Designing a minibinder against a DNA-packaging protein

The target is a DNA-packaging protein from Bacilli.

Target sequence: MLELQDIKNSLRIDHTMDDKMIEGLIMTAKEYVISAIDSSDKEGVIEGYEQFEWSVSLLVQHWYLNRQEASSERLPVTVQAMIQQMRGAYYGTH

Starting binder sequence: GLSPEERALEEVREIAKEIKLSEKEAAEKFEEARKLSGDGRISPVELRQFLKALKLSKESERKAFRRILVALGLLPDQ

Modelled complex:
């Protein structure tokens, strides 16, 4: 709930016409980030990193802004960096 | 070489085989999801919706999601 309104604020959306789409993007972005680190995480470890919410939010904004073009095949650099930081913490890599 | 969508379709068939679903039905549902895009591509959102329609366990859904995203070139294979 807060995630939807936060994303709408960042995108400067003040209507409700895209709410279902944005909710779908949020859920999909969460699964994307988890899948990029460890699809088998059942204990919510990945979702507990501070970078998780940031990367999900930026990814949703990226997909929303590019929804009218062909799918962007590249992650924003910031999202990719946060995913790598979370992978490092998750697997203990330095 | 195969296009990203052709590679993804091959992964869909393999996943269906592994979890004992009809390969033909899974492939047909995947192609239906692609048609909704209008350009023959499938976005991560549409892919997730397709996978939810297969009624997999959460773990299987996440593993399938990763495998197909990699095949589409939308996630690095790491």
């Amino acid at each position: 709930m807060l995630e939807l309104q936060d994303i709408k604020n960042s995108l400067r959306i003040d209507h409700t016409m895209d709410d279902k789409m944005i909710e779908g993007l949020i859920m999909t972005a969460k699964e994307y980030v988890i899948s990029a680190i460890d699809s088998s995480d059942k204990e919510g470890v990945i979702e507990g990193y501070e970078q998780f919410e940031w990367s999900v939010s930026l990814l949703v904004q990226h997909w929303y802004l590019n929804r009218q073009e062909a799918s962007s095949e590249r992650l924003p650099v910031t999202v990719q960096a946060m995913i790598q930081q979370m992978r490092g913490a998750y697997y203990g890599t330095h | 070489g195969l296009s990203p969508e052709e590679r993804a379709l091959e992964e869909v068939r393999e996943i269906a085989k592994e979890i004992k679903l009809s390969e033909k039905e899974a492939a047909e549902k995947f192609e239906e999801a692609r048609k909704l895009s209008g350009d023959g591509r499938i976005s991560p959102v549409e892919l997730r919706q397709f996978l939810k329609a297969l009624k997999l366990s959460k773990e299987s859904e996440r593993k399938a999601f990763r495998r197909i995203l990699v095949a589409l070139g939308l996630l690095p294979d790491q």

All structures and binding effects described here come from computation rather than measurement.

Problem. What does K63E, a charge reversal in helix 4 of the binder, do to predicted affinity?

Solution. Predicted affinity is essentially unchanged, and the starting design remains the running best. The lysine only grazes target S39 and S40, whereas the glutamate hydrogen bonds to S39. Meanwhile, binder E59 loses its salt bridge with target K42, and binder R66 loses its hydrogen bond to the backbone of target S35. The gain and the losses may cancel.

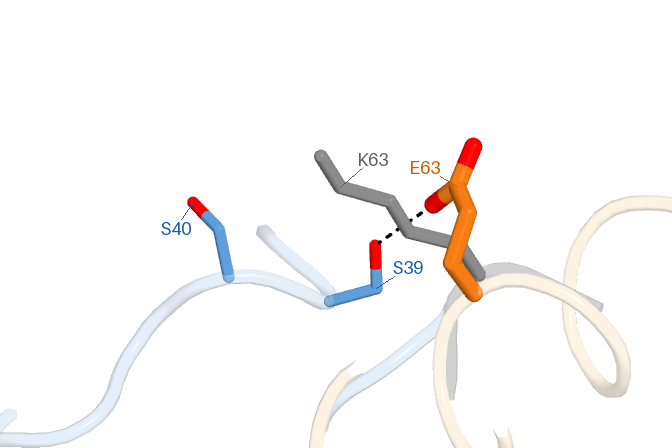
K63E near target S39 and S40, with the old side chain in gray, the new one in orange and target residues in blue. Dashes in these pictures mark polar contacts in a single prediction; the text follows the consensus of the predictions, so the two can differ.

Problem. G38P puts a rigid proline in place of a flexible glycine in a binder loop. How does this variant rank?

Solution. It ranks about the same and is not kept. Neither residue makes lasting contact with the target. The neighboring binder D39 now rests against target A70, with no evident benefit.

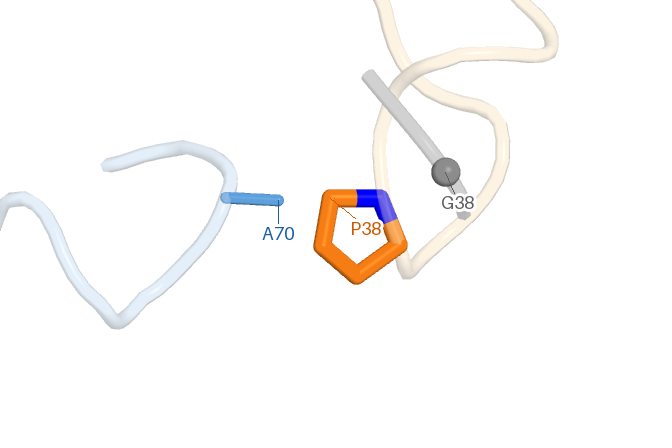
G38P, shown with target A70.

Problem. R41M/V45L removes a charge from a binder loop and enlarges a hydrophobic side chain in helix 3. What is the predicted effect?

Solution. The predicted effect is strongly negative. In the running best, binder R41 brushes target A70 and S71, and binder V45 sits against target L25 and T28. The variant cannot be placed reliably on the target, so there are no new contacts to inspect, and this result alone cannot separate the two substitutions.

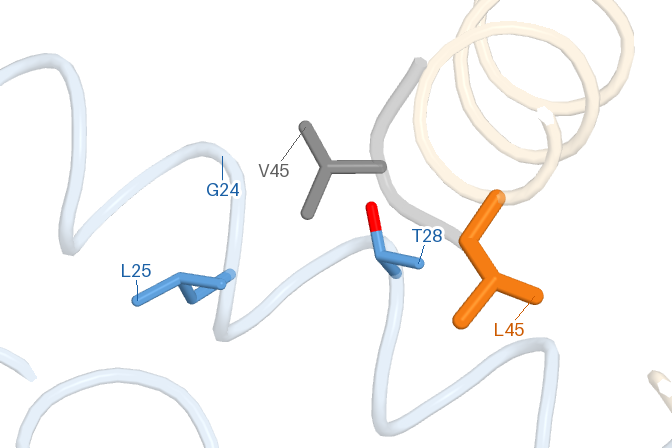
V45L with target G24, L25 and T28, the variant overlaid on the earlier design's pose.

Problem. How does the binder fare with V45I/R48M/F65V/R66F, spread over helices 3 and 4?

Solution. It is predicted to bind far more weakly, and its position becomes uncertain. All four original residues touch the target: V45 meets target L25 and T28, R48 meets target M27 and T28, F65 lies against target E31 and Y32, and R66 hydrogen bonds to the target's S35 backbone. Replacing both arginines and shrinking F65 may remove too much at once, though no single substitution can be blamed.

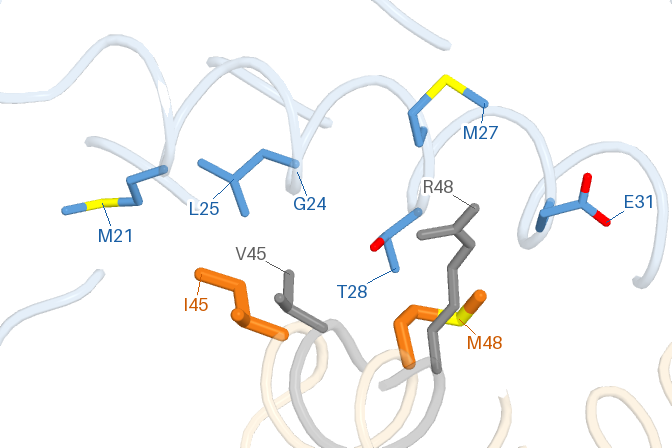
R48M and V45I overlaid on the earlier design's pose, with target M21, G24, L25, M27, T28 and E31.

Problem. P44Y/L69I adds an aromatic ring to binder helix 3 and moves a side-chain branch in helix 4. Is the pair favorable?

Solution. It is computed to be highly unfavorable, with no dependable binding arrangement. Binder P44 originally fits against target W63, and binder L69 against target Y32. Tyrosine may be too bulky for the first site, or isoleucine may have an unsuitable shape for the second.

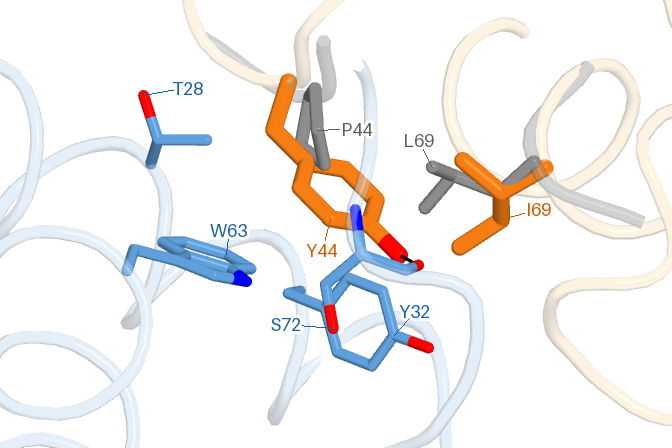
P44Y and L69I with target T28, Y32, W63 and S72.

Problem. What happens when V45L is made alone in binder helix 3?

Solution. Predicted affinity increases, and this variant becomes the running best. Valine contacts target L25 and T28, while leucine contacts G24 and L25. Glycine leaves an open patch on a helix surface, and the longer leucine plausibly reaches over it. The poor showing of R41M/V45L therefore points to R41M, either by itself or in combination with the leucine.

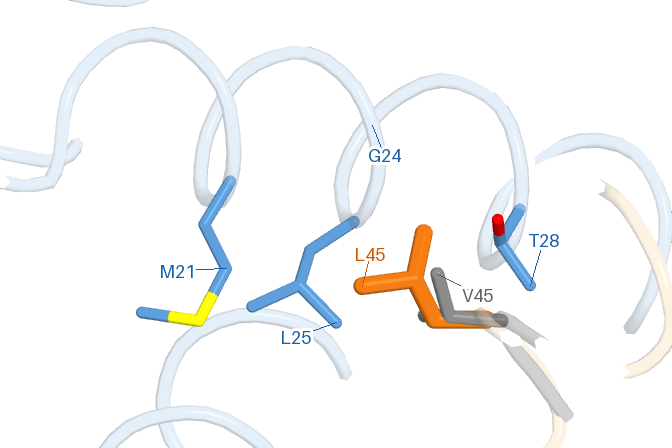
V45L with target M21, G24, L25 and T28.

Problem. With L45 carried forward, what comes of R41K, which preserves the positive charge in the binder loop?

Solution. The predicted effect is neutral, so the arginine stays. It skims target A70 and S71, and lysine skims only A70. Such light contact may leave little to distinguish them here.

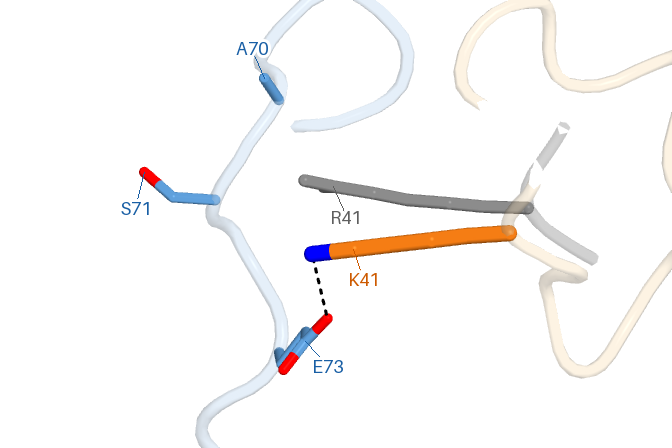
R41K with target A70, S71 and E73.

Problem. L45V/R48F/F65H/V70I restores the binder's valine and alters three other helical positions. Where does it rank?

Solution. It ranks far worse, and no trustworthy complex emerges. The variant gives up the leucine on target G24 and L25, the arginine on target M27 and T28, and the phenylalanine on target E31 and Y32. Binder V70 has no persistent contact, so the other three substitutions are likelier causes.

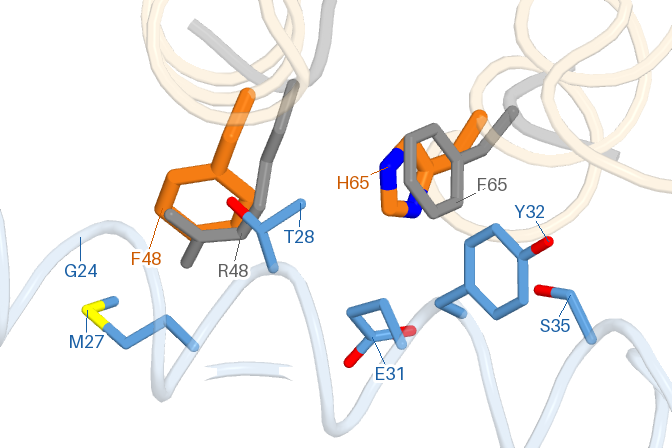
R48F and F65H with target G24, M27, T28, E31, Y32 and S35.

Problem. R48N/R62F exchanges arginines in binder helices 3 and 4 for a short amide and an aromatic ring. How does predicted affinity respond?

Solution. It decreases sharply, leaving the binder without a clear placement. In the running best, binder R62 forms a salt bridge with target E31, lies against target I34 and S39, and hydrogen bonds to the backbone of target D41. Phenylalanine can supply neither polar interaction. Asparagine at binder position 48 may also be too short to cover target M27 and T28.

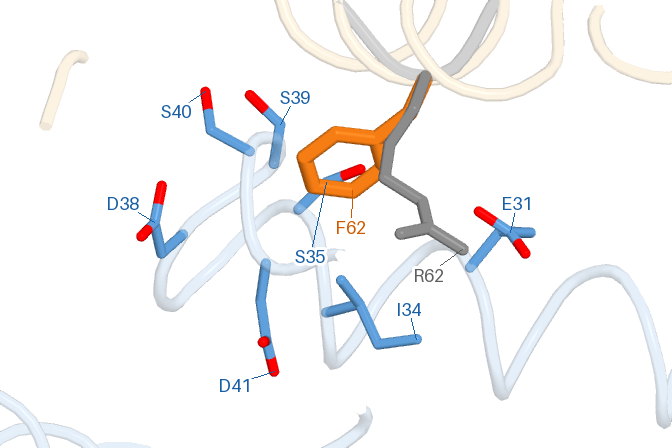
R62F overlaid on the earlier design's pose, with target residues including E31, I34, S39 and D41.

Problem. What should we expect from I42P/L45V/R48F/F65I, which combines a loop proline with three helical substitutions in the binder?

Solution. Much weaker binding is predicted, with no convincing fit to the target. Binder I42 makes no steady contact, although proline could distort its loop. The other substitutions alter residues that cover the target helix from G24 to Y32, and hydrophobic replacements may not suffice if their shapes differ.

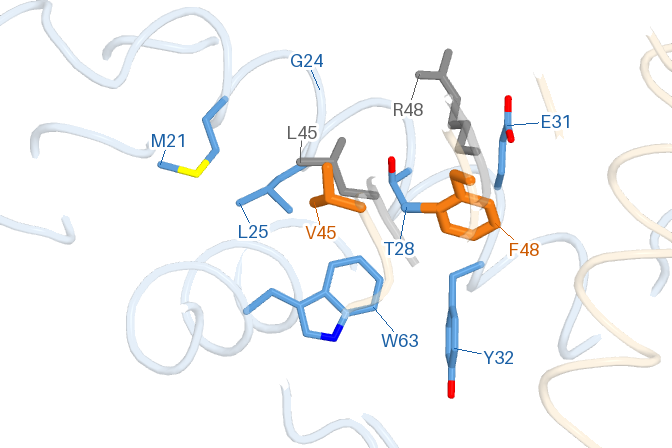
R48F and L45V with target residues including G24, L25, T28 and E31.

Problem. How does L45V/F65H, in binder helices 3 and 4, compare with the running best?

Solution. It ranks far worse and cannot be positioned with confidence. Because L45V restores the starting sequence, this is simply the starting design with F65H. That design has a defined interface, which implicates the histidine. Its smaller, more polar ring probably substitutes poorly for phenylalanine against target E31 and Y32.

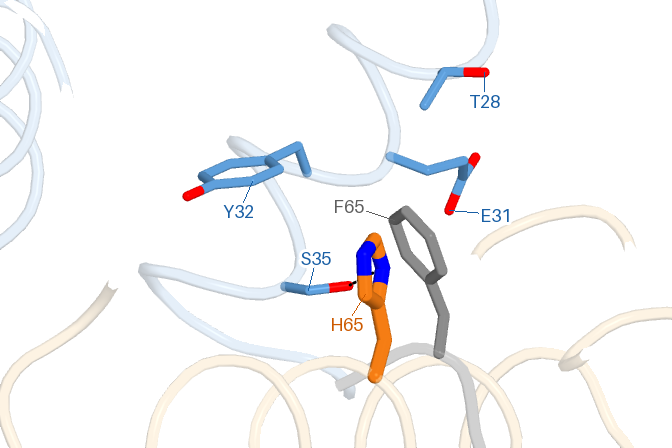
F65H with target T28, E31, Y32 and S35.

Problem. R48M/R62L makes two helical arginines of the binder hydrophobic. What follows?

Solution. Predicted affinity decreases, and the binder sits differently. Binder residue 48 moves from target M27 and T28 to L25, W63 and R67. Binder residue 62 loses its interactions with target E31, I34, S39 and D41 and touches G24 instead. This suggests that one or both arginines help set the binder's orientation.

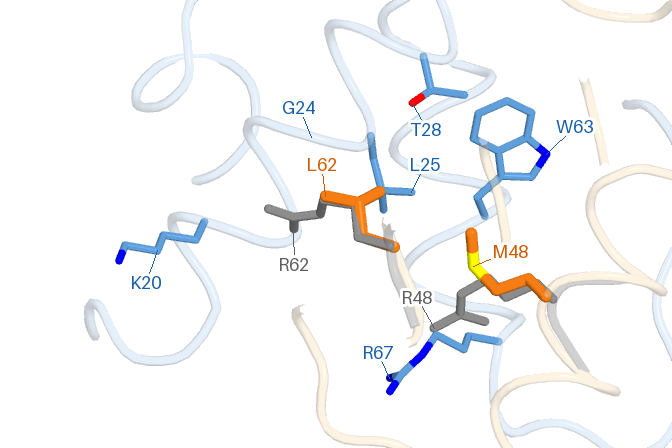
R62L and R48M with target K20, G24, L25, T28, W63 and R67, the old binder overlaid on the new pose.

Problem. L74F places an aromatic ring in the binder's C-terminal loop. Is tighter or weaker binding expected?

Solution. The variant is predicted to bind more weakly, so leucine stays. Both residues make a backbone hydrogen bond to target Y32, and phenylalanine also presses against that tyrosine. The contacts do not explain the decline.

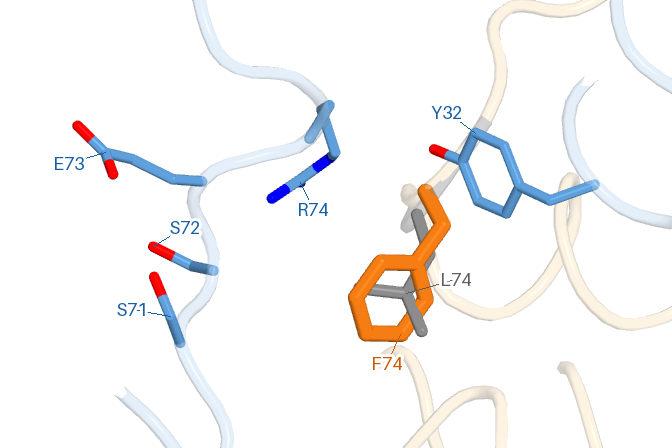
L74F with target Y32, S71, S72, E73 and R74.

Problem. In the same loop, L75M/Q78N introduces an unbranched hydrophobic side chain and a shorter amide. What is the predicted effect?

Solution. It is positive, and both substitutions join L45 in the running best. Methionine covers target Y32, S35 and A36, just as leucine does. Asparagine gives up glutamine's hydrogen bond to target Q84 and only brushes A36, Q84 and R87. Elsewhere, binder R62 gains packing against target E31, while binder R66 loses packing against target S35. Flexible methionine may fit the surface more comfortably, but the contacts give no clear explanation, and neither substitution is tested alone.

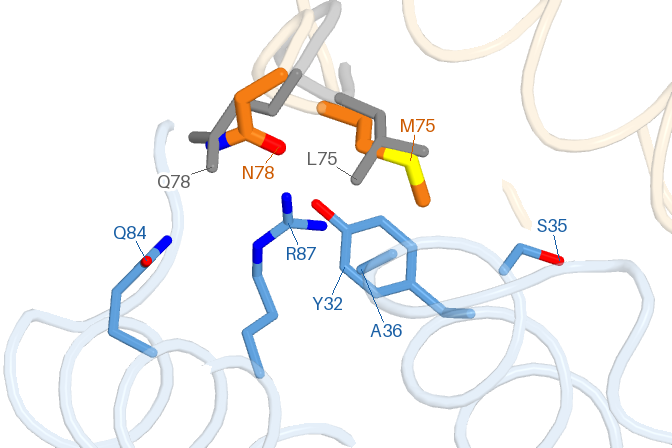
L75M and Q78N with target Y32, S35, A36, Q84 and R87.

Problem. S43Q/R48V/L69F/L74S changes two loop positions and two helical positions in the binder. How does it fare?

Solution. The combination is computed to be very unfavorable. Binder residue 43 loses its faint contact with target S71, and V48 retains target T28 but not M27. Binder F69 meets target Y32 as leucine does. Binder S74 keeps the backbone hydrogen bond to Y32 but loses the packing on target S72. The shorter side chains may leave too much surface uncovered, even though binder F65 gains contact with target T28.

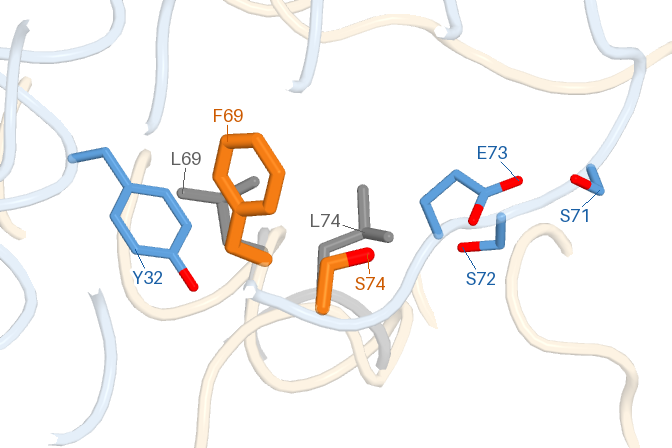
L74S and L69F with target Y32, S71, S72 and E73.

Problem. R62K/L74S keeps a positive charge in binder helix 4 and puts a small polar residue in the C-terminal loop. What happens to predicted affinity?

Solution. It decreases greatly, and the binding arrangement is unresolved. Lysine could in principle pair with target E31, but it lacks arginine's broad guanidinium group, which may be needed to reach the target's D41 backbone as well. Serine also removes the leucine that rests on target S72. L74S appears in the previous variant too, so the loss cannot be assigned to R62K alone.

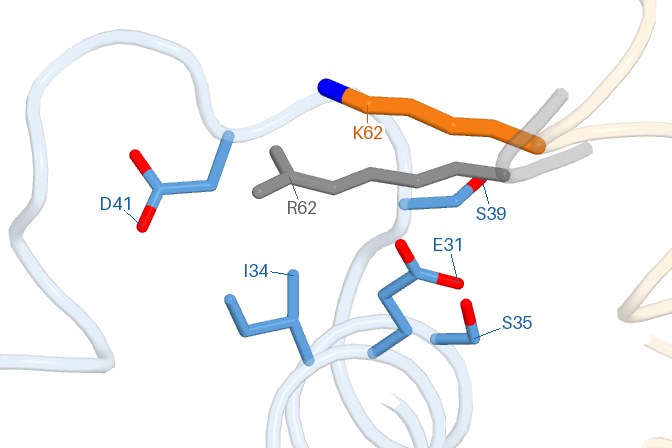
R62K with target E31, I34, S35, S39 and D41.

Problem. G1S/D39G/R41K/K52E alters the binder's N-terminus, two loop residues and a charge in helix 3. How does it compare?

Solution. It is predicted to bind more tightly, and all four substitutions are kept. Binder positions 1 and 52 have no stable target contact before or after, and D39G removes a glancing contact with target A70. Binder R41 hydrogen bonds to target S72, whereas K41 nestles against A70 and S71. Binder R48 gains a hydrogen bond to target T28 and packing against E31, and binder E59 gains contact with target S40. Since R41K alone is neutral in an earlier background, glycine may help the loop settle, but the credit belongs to the group.

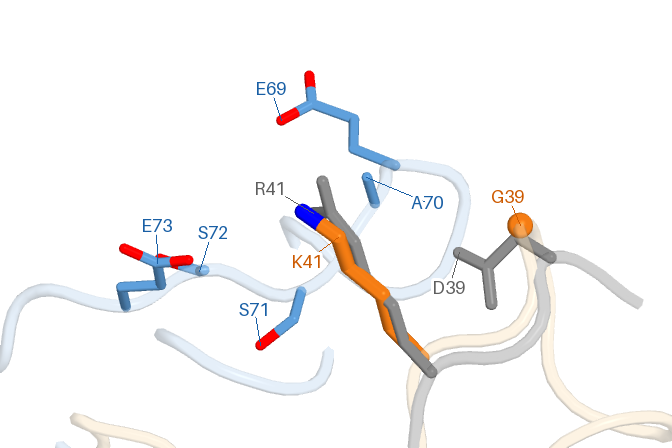
R41K and D39G with target E69, A70, S71, S72 and E73.

The best design overall carries G1S/D39G/R41K/V45L/K52E/L75M/Q78N. It ranks far better than the start, and its interface is predicted with confidence.

Final binder sequence: SLSPEERALEEVREIAKEIKLSEKEAAEKFEEARKLSGGGKISPLELRQFLEALKLSKESERKAFRRILVALGLMPDN

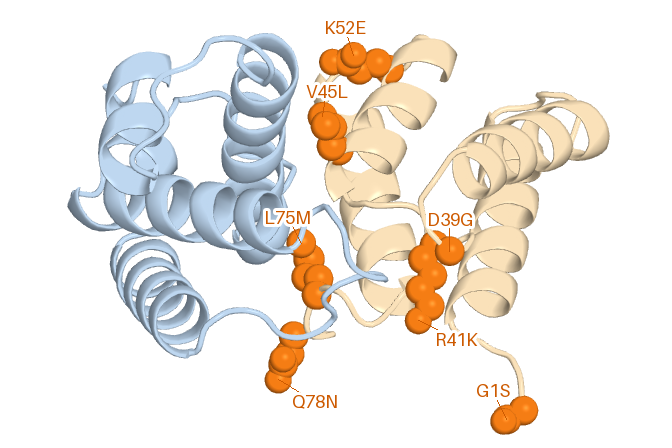
The whole final complex, with the target in pale blue, the binder in pale orange and side chains that differ from the start as orange spheres.

Against this target, the predictions favor closely fitted nonpolar side chains: binder L45 on target G24 and L25, binder F65 on target E31 and Y32, and binder L69 on Y32, with the compact binder P44 against target W63. The evidence is most direct for leucine over valine at 45 and phenylalanine over histidine at 65.

They also favor arginine at binder positions 48 and 62. The first spans target M27, T28 and E31, while the second joins a salt bridge with target E31 to hydrogen bonds around S39 and D41. Every variant replacing either ranks worse, although each carries other substitutions. Binder E59 and R66 add polar contacts with target K42 and S35, respectively.

At the edges, the favored binder has a lysine at 41 against target A70 and S71, a leucine at 74 whose backbone bonds to target Y32, and a methionine at 75 over target Y32, S35 and A36. The predictions argue against histidine at 65, phenylalanine at 74 and, less directly, serine at 74 and methionine at 41. They also discourage trading the central arginines for hydrophobic residues or replacing several of the main packing residues at once.